# Tuning an antibody against a dinitrogenase iron-molybdenum cofactor biosynthesis protein

The surface this antibody covers combines loops, strands and a stretch of helix, with many charged side chains and a few hydrophobic ones among them. It belongs to a dinitrogenase iron-molybdenum cofactor biosynthesis protein from Thermoprotei.

Target sequence: MKVAIPVTNGMVDGPGEGLKVRIYEVDKEVKLLEEYDNPALTAMAARGIYMLRSALDKGVTAFIVAEIGPPGVRFLEGKAKIYLAEGKVEGVLNKLIKGELKETHEPTHGEHHSHGHH

Starting antibody Fv: VH: EVQLVESGGGLVQPGRSLRLSCTASGFTFSTSYMSWVRQAPGKGLEWVAEIFKFRNKLHTEYAESVKGRFTISRDDSKSIVYLQMNSLRTEDTALYYCTRDVRLKTGGGPSESLTMDVWGKGTTVTVSS VL: DIQMTQSPSSVSASVGDRVTITCRASQSISKSLNWYQQKPGKAPKLLIYAADNLASGVPSRFSGSGSGTDFTLTISSLQPEDFASYFCQQVFDPAYTFGGGTKVEME

Every structure and binding change here comes from computation, with nothing measured at the bench. Numbering runs sequentially along each chain rather than following an antibody scheme. Binder residues are marked VH or VL, and all others belong to the target.

At the start, CDR-H1 and CDR-H2 face the target loops carrying M11, D13 and K88. CDR-H3 reaches strand residues R22, L32 and E35, while CDR-L3 meets the helix at N94. Each trial mutates the baseline, meaning the best design so far, and is compared with it.

## 1. VH L114F

Problem: What does VH L114F, an aromatic swap in CDR-H3, do to binding?

Solution: Predicted affinity rises sharply, and this becomes the baseline. The leucine only grazes target K88, whereas phenylalanine packs against it, plausibly because a flat ring suits the lysine's hydrocarbon stem. Elsewhere, VH P110 gains contact with E35 and VL S28 with E29, although hydrogen bonds to R22 and the E17 backbone disappear.

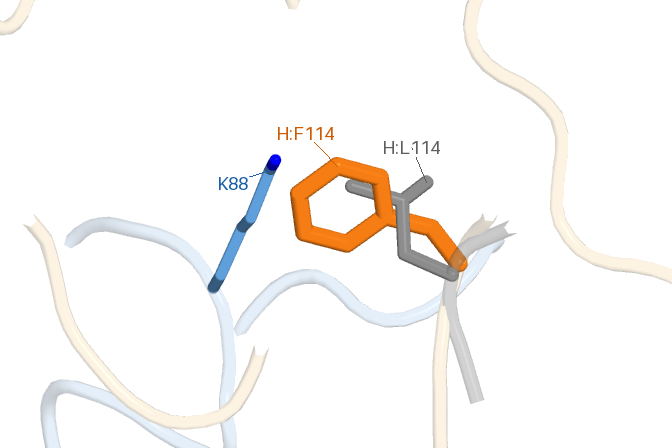
VH L114F beside target K88, with the old side chain gray, the new one orange and the target blue. These views use one predicted model apiece and draw its polar contacts as dashes; the text follows the consensus of the predictions, so the two can differ.

## 2. VH Y33W + VH F54L

Problem: How does VH Y33W + VH F54L fare across CDR-H1 and CDR-H2?

Solution: The pair is computed to be unfavorable. Tryptophan reproduces the tyrosine's contacts with target N9, M11 and K88. Leucine keeps T8 and D13 but loses M11, and VH F52 comes off K88. Thinner packing may be the cost, though neither mutation is tested alone.

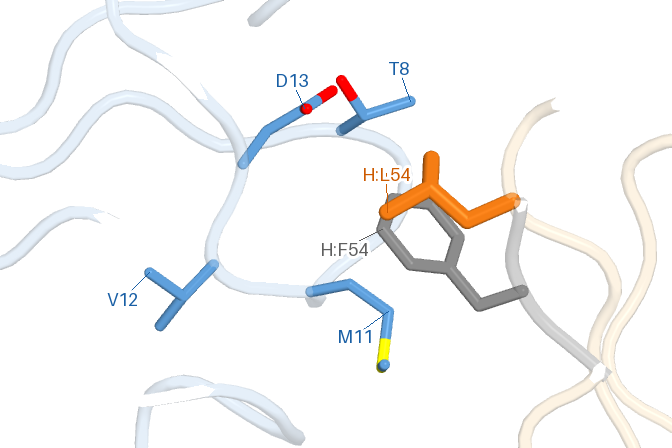
VH F54L with target T8, M11, V12 and D13.

## 3. VL P94D

Problem: What happens when VL P94D adds an acid to CDR-L3?

Solution: Predicted affinity falls. Proline has no stable contact with the target, and aspartate merely brushes K88 and G91. Meanwhile VH F114 leaves K88, and VL F92 loses its E90 packing and its backbone hydrogen bond with G91. In this setting, the acid seems to disturb its neighbors without finding a partner.

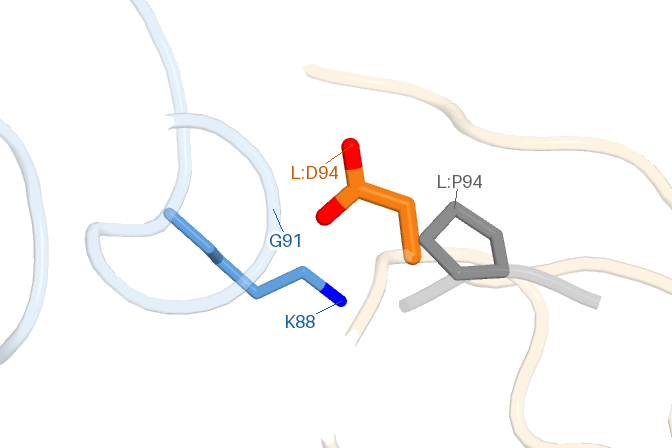
VL P94D near target K88 and G91.

## 4. VH R103K

Problem: Does the kind of positive side chain matter in CDR-H3, as in VH R103K?

Solution: The swap is predicted to be damaging. Arginine rests against target G10 and forms a salt bridge with E90, while lysine just packs against N9. VH Y33 also loses its hydrogen bond to the N9 backbone. One possible cost is keeping a charge at the interface with nothing to pair it.

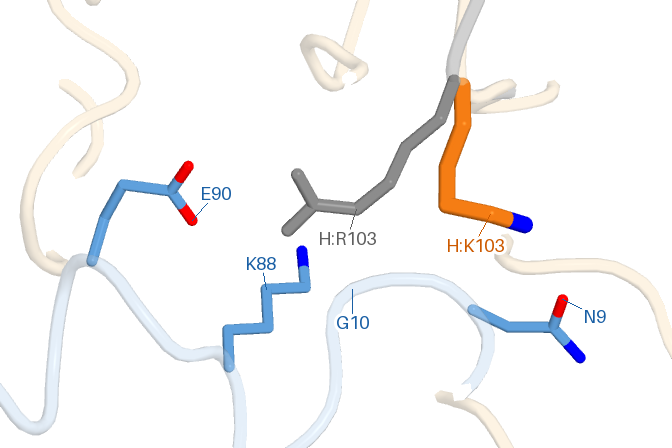
VH R103K among target N9, G10, K88 and E90.

## 5. VH F54Y + VL F92L

Problem: What follows from VH F54Y + VL F92L, which replaces phenylalanines in CDR-H2 and CDR-L3?

Solution: Predicted affinity falls steeply. Tyrosine keeps target M11 but trades T8 and D13 for V12 and E86, hydrogen bonding to the V12 backbone. Leucine retains E90 and N94 but gives up V30 and the G91 backbone bond. The salt bridge from VH K57 to E86 also breaks, so either chain could be responsible.

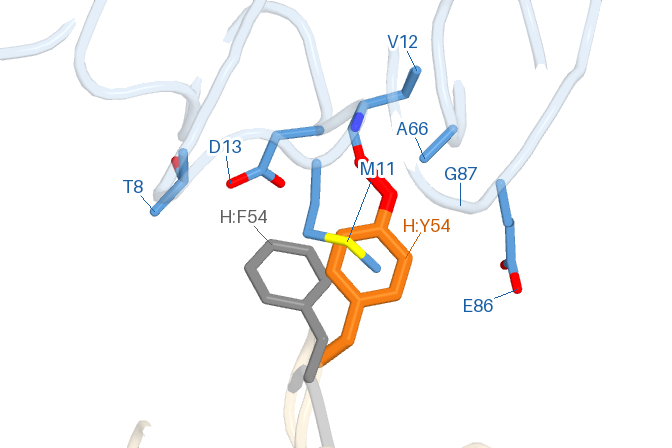
VH F54Y with target residues including T8, M11, V12, D13 and E86.

## 6. VH H59R + VL Q27G

Problem: How does the complex respond to VH H59R + VL Q27G, in CDR-H2 and CDR-L1?

Solution: This pair is computed to be strongly unfavorable. Histidine lies against target M11, but arginine only skims H118. Glycine, having no side chain, drops the glutamine's hydrogen bond to N94. The whole binder shifts, gaining a salt bridge to E67 and losing those to E17 and E86, which makes a single cause hard to identify.

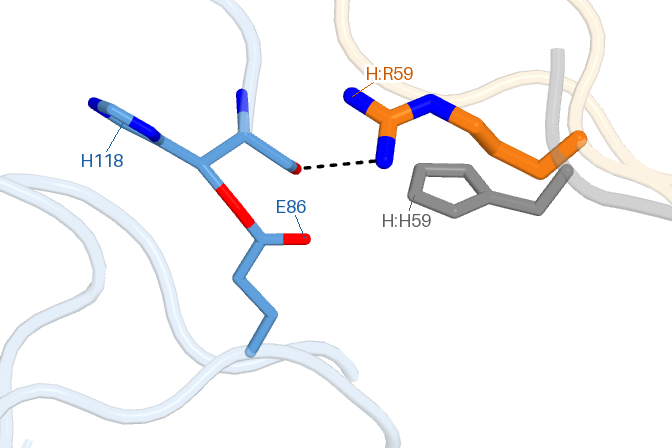
VH H59R with target E86 and H118, the old binder overlaid on the new pose.

## 7. VH E50V

Problem: What comes of VH E50V, which exchanges a CDR-H2 acid for a small hydrophobic residue?

Solution: It is predicted to be severely damaging. Glutamate forms a salt bridge with target K88, which valine cannot do. The mutant cannot be placed reliably on the target, so its contacts are unknown, but the result suggests that this charge pair anchors the complex.

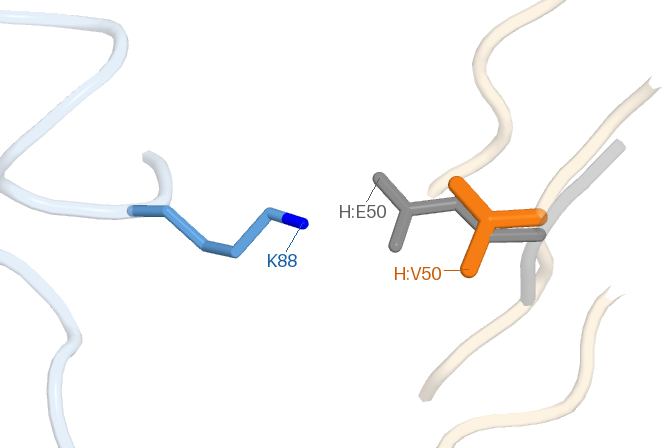
VH E50V and target K88.

## 8. VH F114M

Problem: How does a flexible chain compare with a ring in CDR-H3, in VH F114M?

Solution: With methionine, predicted affinity falls. Like the original leucine, it makes only glancing contact with target K88. All three residues are hydrophobic, so the phenylalanine's advantage probably lies in its broad, rigid face.

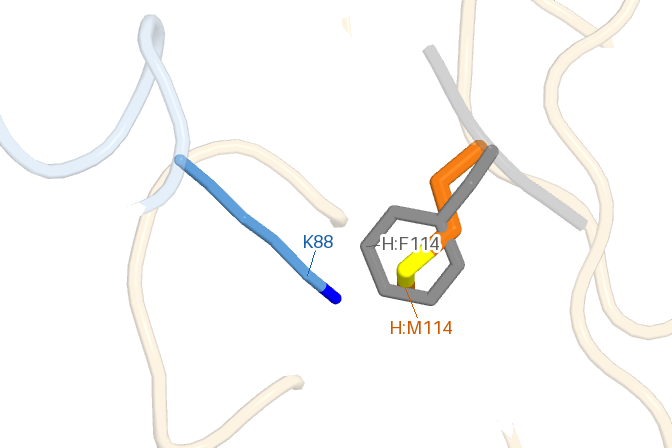
VH F114M beside target K88.

## 9. VH R55T

Problem: What is the effect of VH R55T, a shorter, neutral side chain in CDR-H2?

Solution: A large fall in predicted affinity follows. Arginine pairs with both D13 and E17 on the target, while threonine makes no lasting contact. The bridge from VH K57 to E86 goes too. This acidic loop appears to call for both reach and positive charge.

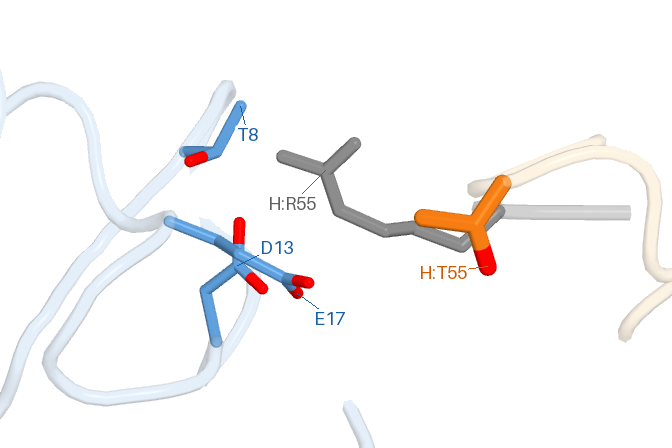
VH R55T with target T8, D13 and E17.

## 10. VH F54I + VH S111A

Problem: Where does VH F54I + VH S111A, in CDR-H2 and CDR-H3, leave the design?

Solution: The combination is computed to be unfavorable. Isoleucine holds target M11 but loses T8 and D13. Alanine settles against L32, whereas serine scarcely reaches R22. VL D93 gains a salt bridge to K98, but VH R103 approaches the like-charged R22, and contacts with K88, N94 and E29 are lost. The losses apparently outweigh the gains.

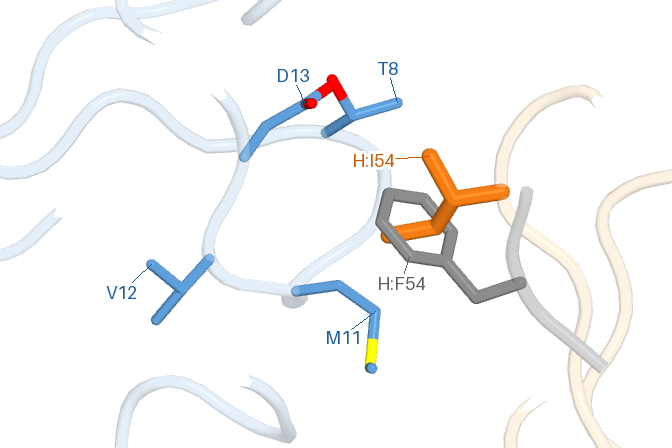
VH F54I with target T8, M11, V12 and D13.

## 11. VH P110T

Problem: What does replacing a CDR-H3 proline through VH P110T do?

Solution: Predicted affinity falls. Proline sits against target E35, while threonine only brushes L32 and E35. Looser packing along this strand is a likely reason, and the loop may also miss proline's stiffness.

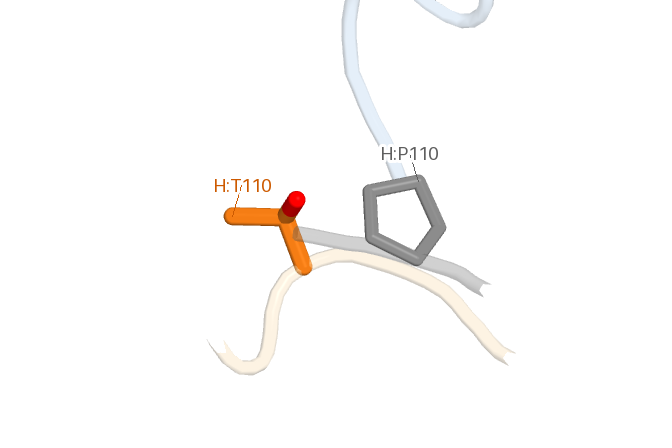
VH P110T, with the old binder overlaid on the new pose.

## 12. VH F52H + VL D93S

Problem: How does VH F52H + VL D93S play out in CDR-H2 and CDR-L3?

Solution: Together they are predicted to be damaging. Serine preserves the aspartate's hydrogen bond and packing with target N94. Histidine keeps M11 but loses K88, and the bond from VH Y33 to N9 disappears. The contacts point toward the smaller, more polar ring, although the pair cannot establish that.

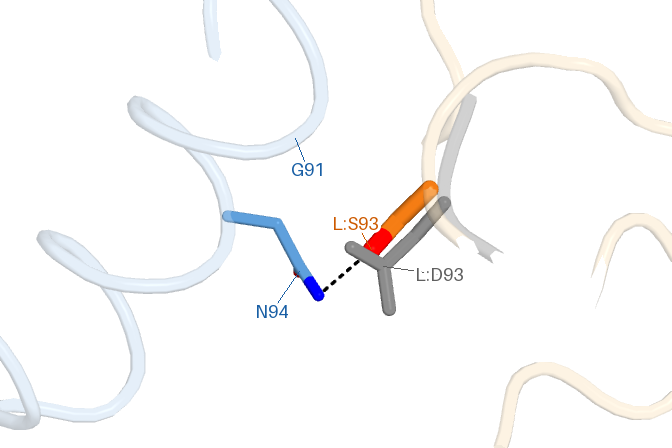
VL D93S with target G91 and N94.

## 13. VH K57G + VL S28E

Problem: What happens when VH K57G + VL S28E alters the charges of CDR-H2 and CDR-L1?

Solution: Predicted affinity falls by a wide margin. Glycine removes the lysine's salt bridge to target E86. Glutamate loses the serine's contact with E29, perhaps because the two acids repel, and VH R103 ends up near the like-charged K88. Either mutation could contribute.

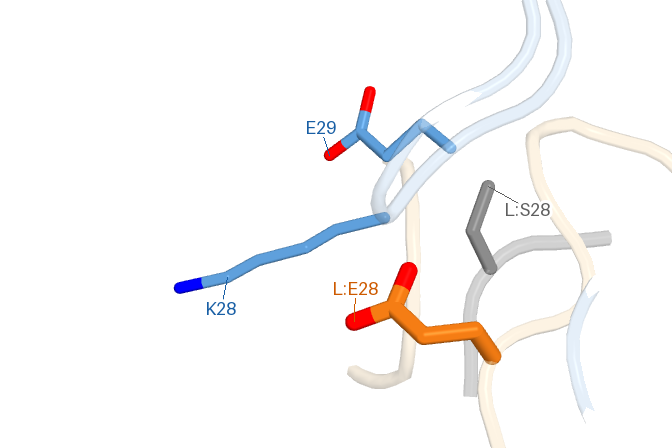
VL S28E near target K28 and E29.

## 14. VH Y33F + VH R103L

Problem: What results from VH Y33F + VH R103L, which makes CDR-H1 and CDR-H3 less polar?

Solution: The pair is computed to be favorable, and both mutations enter the baseline. Phenylalanine keeps target M11 and K88 but lacks the hydrogen bond to N9. Leucine packs against N9, giving up G10 and the E90 salt bridge. These contacts alone do not explain the gain. Unlike the lysine in trial 4, leucine may benefit from meeting N9 without an unpaired charge.

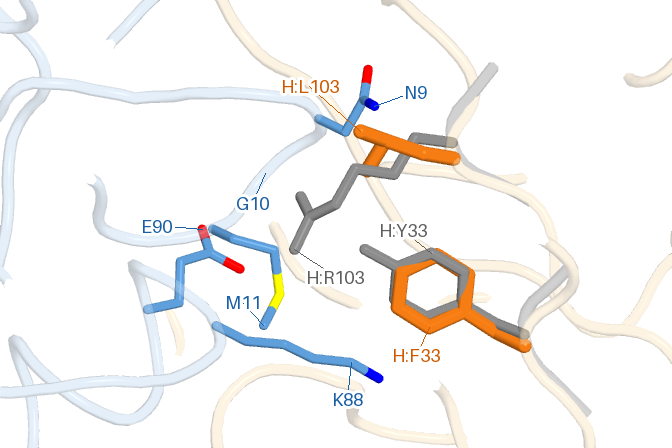
VH Y33F + VH R103L with target N9, G10, M11, K88 and E90.

## 15. VH L103R + VH E112F

Problem: How does CDR-H3 take VH L103R + VH E112F?

Solution: The result is predicted to be highly damaging. The restored arginine keeps the packing against target N9 and adds a hydrogen bond to its backbone, but does not recover the E90 bridge. Phenylalanine forfeits the glutamate's salt bridge with R22 and hardly reaches R22 or E90. Together, the mutations may leave positive charges unpaired on both proteins.

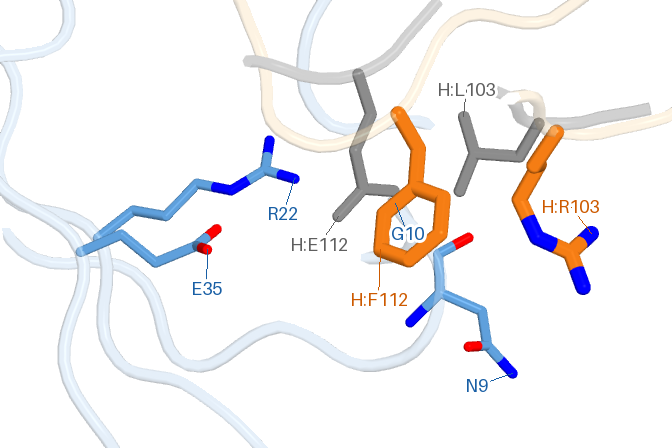
VH L103R + VH E112F with target N9, G10, R22 and E35.

## 16. VH P110F + VL P94D

Problem: What does VH P110F + VL P94D do by replacing prolines in CDR-H3 and CDR-L3?

Solution: It is predicted to be advantageous and becomes the baseline. Where proline meets target E35, phenylalanine spreads across L32, L33 and E34, and the VH G109 backbone now bonds to E35. The aspartate forms a salt bridge with K95 from a previously idle position, and VL Y96 gains a hydrogen bond to K88. VL P94D alone is computed to be unfavorable on the earlier baseline, so its effect may depend on context, or the phenylalanine may outweigh its cost.

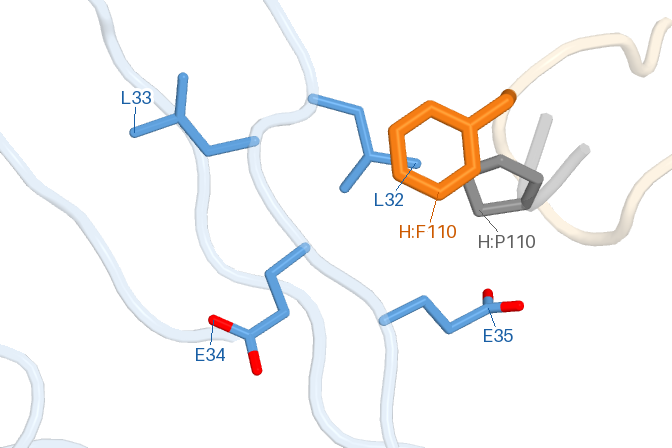
VH P110F along target L32, L33, E34 and E35.

## The resulting design

The best design overall comes from trial 16, with predicted affinity far above the start. It carries VH Y33F + VH R103L + VH P110F + VH L114F + VL P94D, and its interface is modelled with confidence.

Final sequence: VH: EVQLVESGGGLVQPGRSLRLSCTASGFTFSTSFMSWVRQAPGKGLEWVAEIFKFRNKLHTEYAESVKGRFTISRDDSKSIVYLQMNSLRTEDTALYYCTRDVLLKTGGGFSESFTMDVWGKGTTVTVSS VL: DIQMTQSPSSVSASVGDRVTITCRASQSISKSLNWYQQKPGKAPKLLIYAADNLASGVPSRFSGSGSGTDFTLTISSLQPEDFASYFCQQVFDDAYTFGGGTKVEME

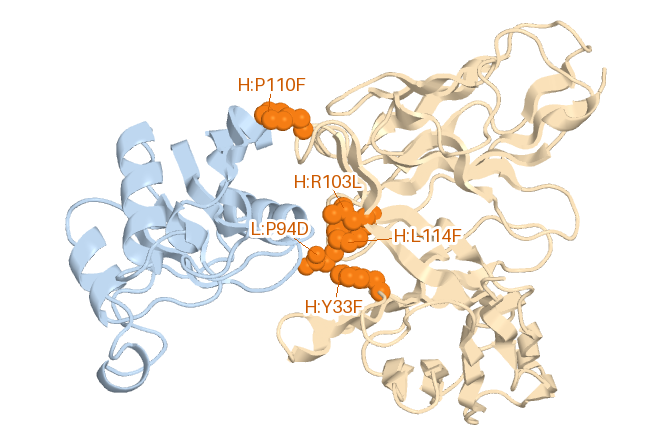
The final complex, with the target pale blue, the binder pale orange and side chains that differ from the start as orange spheres.

## What this target wants

The predictions favor surrounding target K88 with an acid at VH 50 and aromatic rings at VH 33, VH 52 and VH 114. Phenylalanines at VH 33, VH 52 and VH 54 also cover M11. Around that center, they favor complementary charges: VH R55 with D13, VH K57 with E86 and VH E112 with R22. The evidence is clearest for VH E50, VH R55 and VH F114, each tested alone.

Paired mutations give more tentative support to leucine at VH 103, phenylalanine at VH 110 along the strand, and phenylalanine at VL 92 against the helix. An acid at VL 94 appears acceptable when it can reach K95.

The predictions argue against breaking the salt bridges to K88 and the D13 loop, replacing the packing phenylalanines with smaller or more flexible side chains, and placing a charge where it has no partner.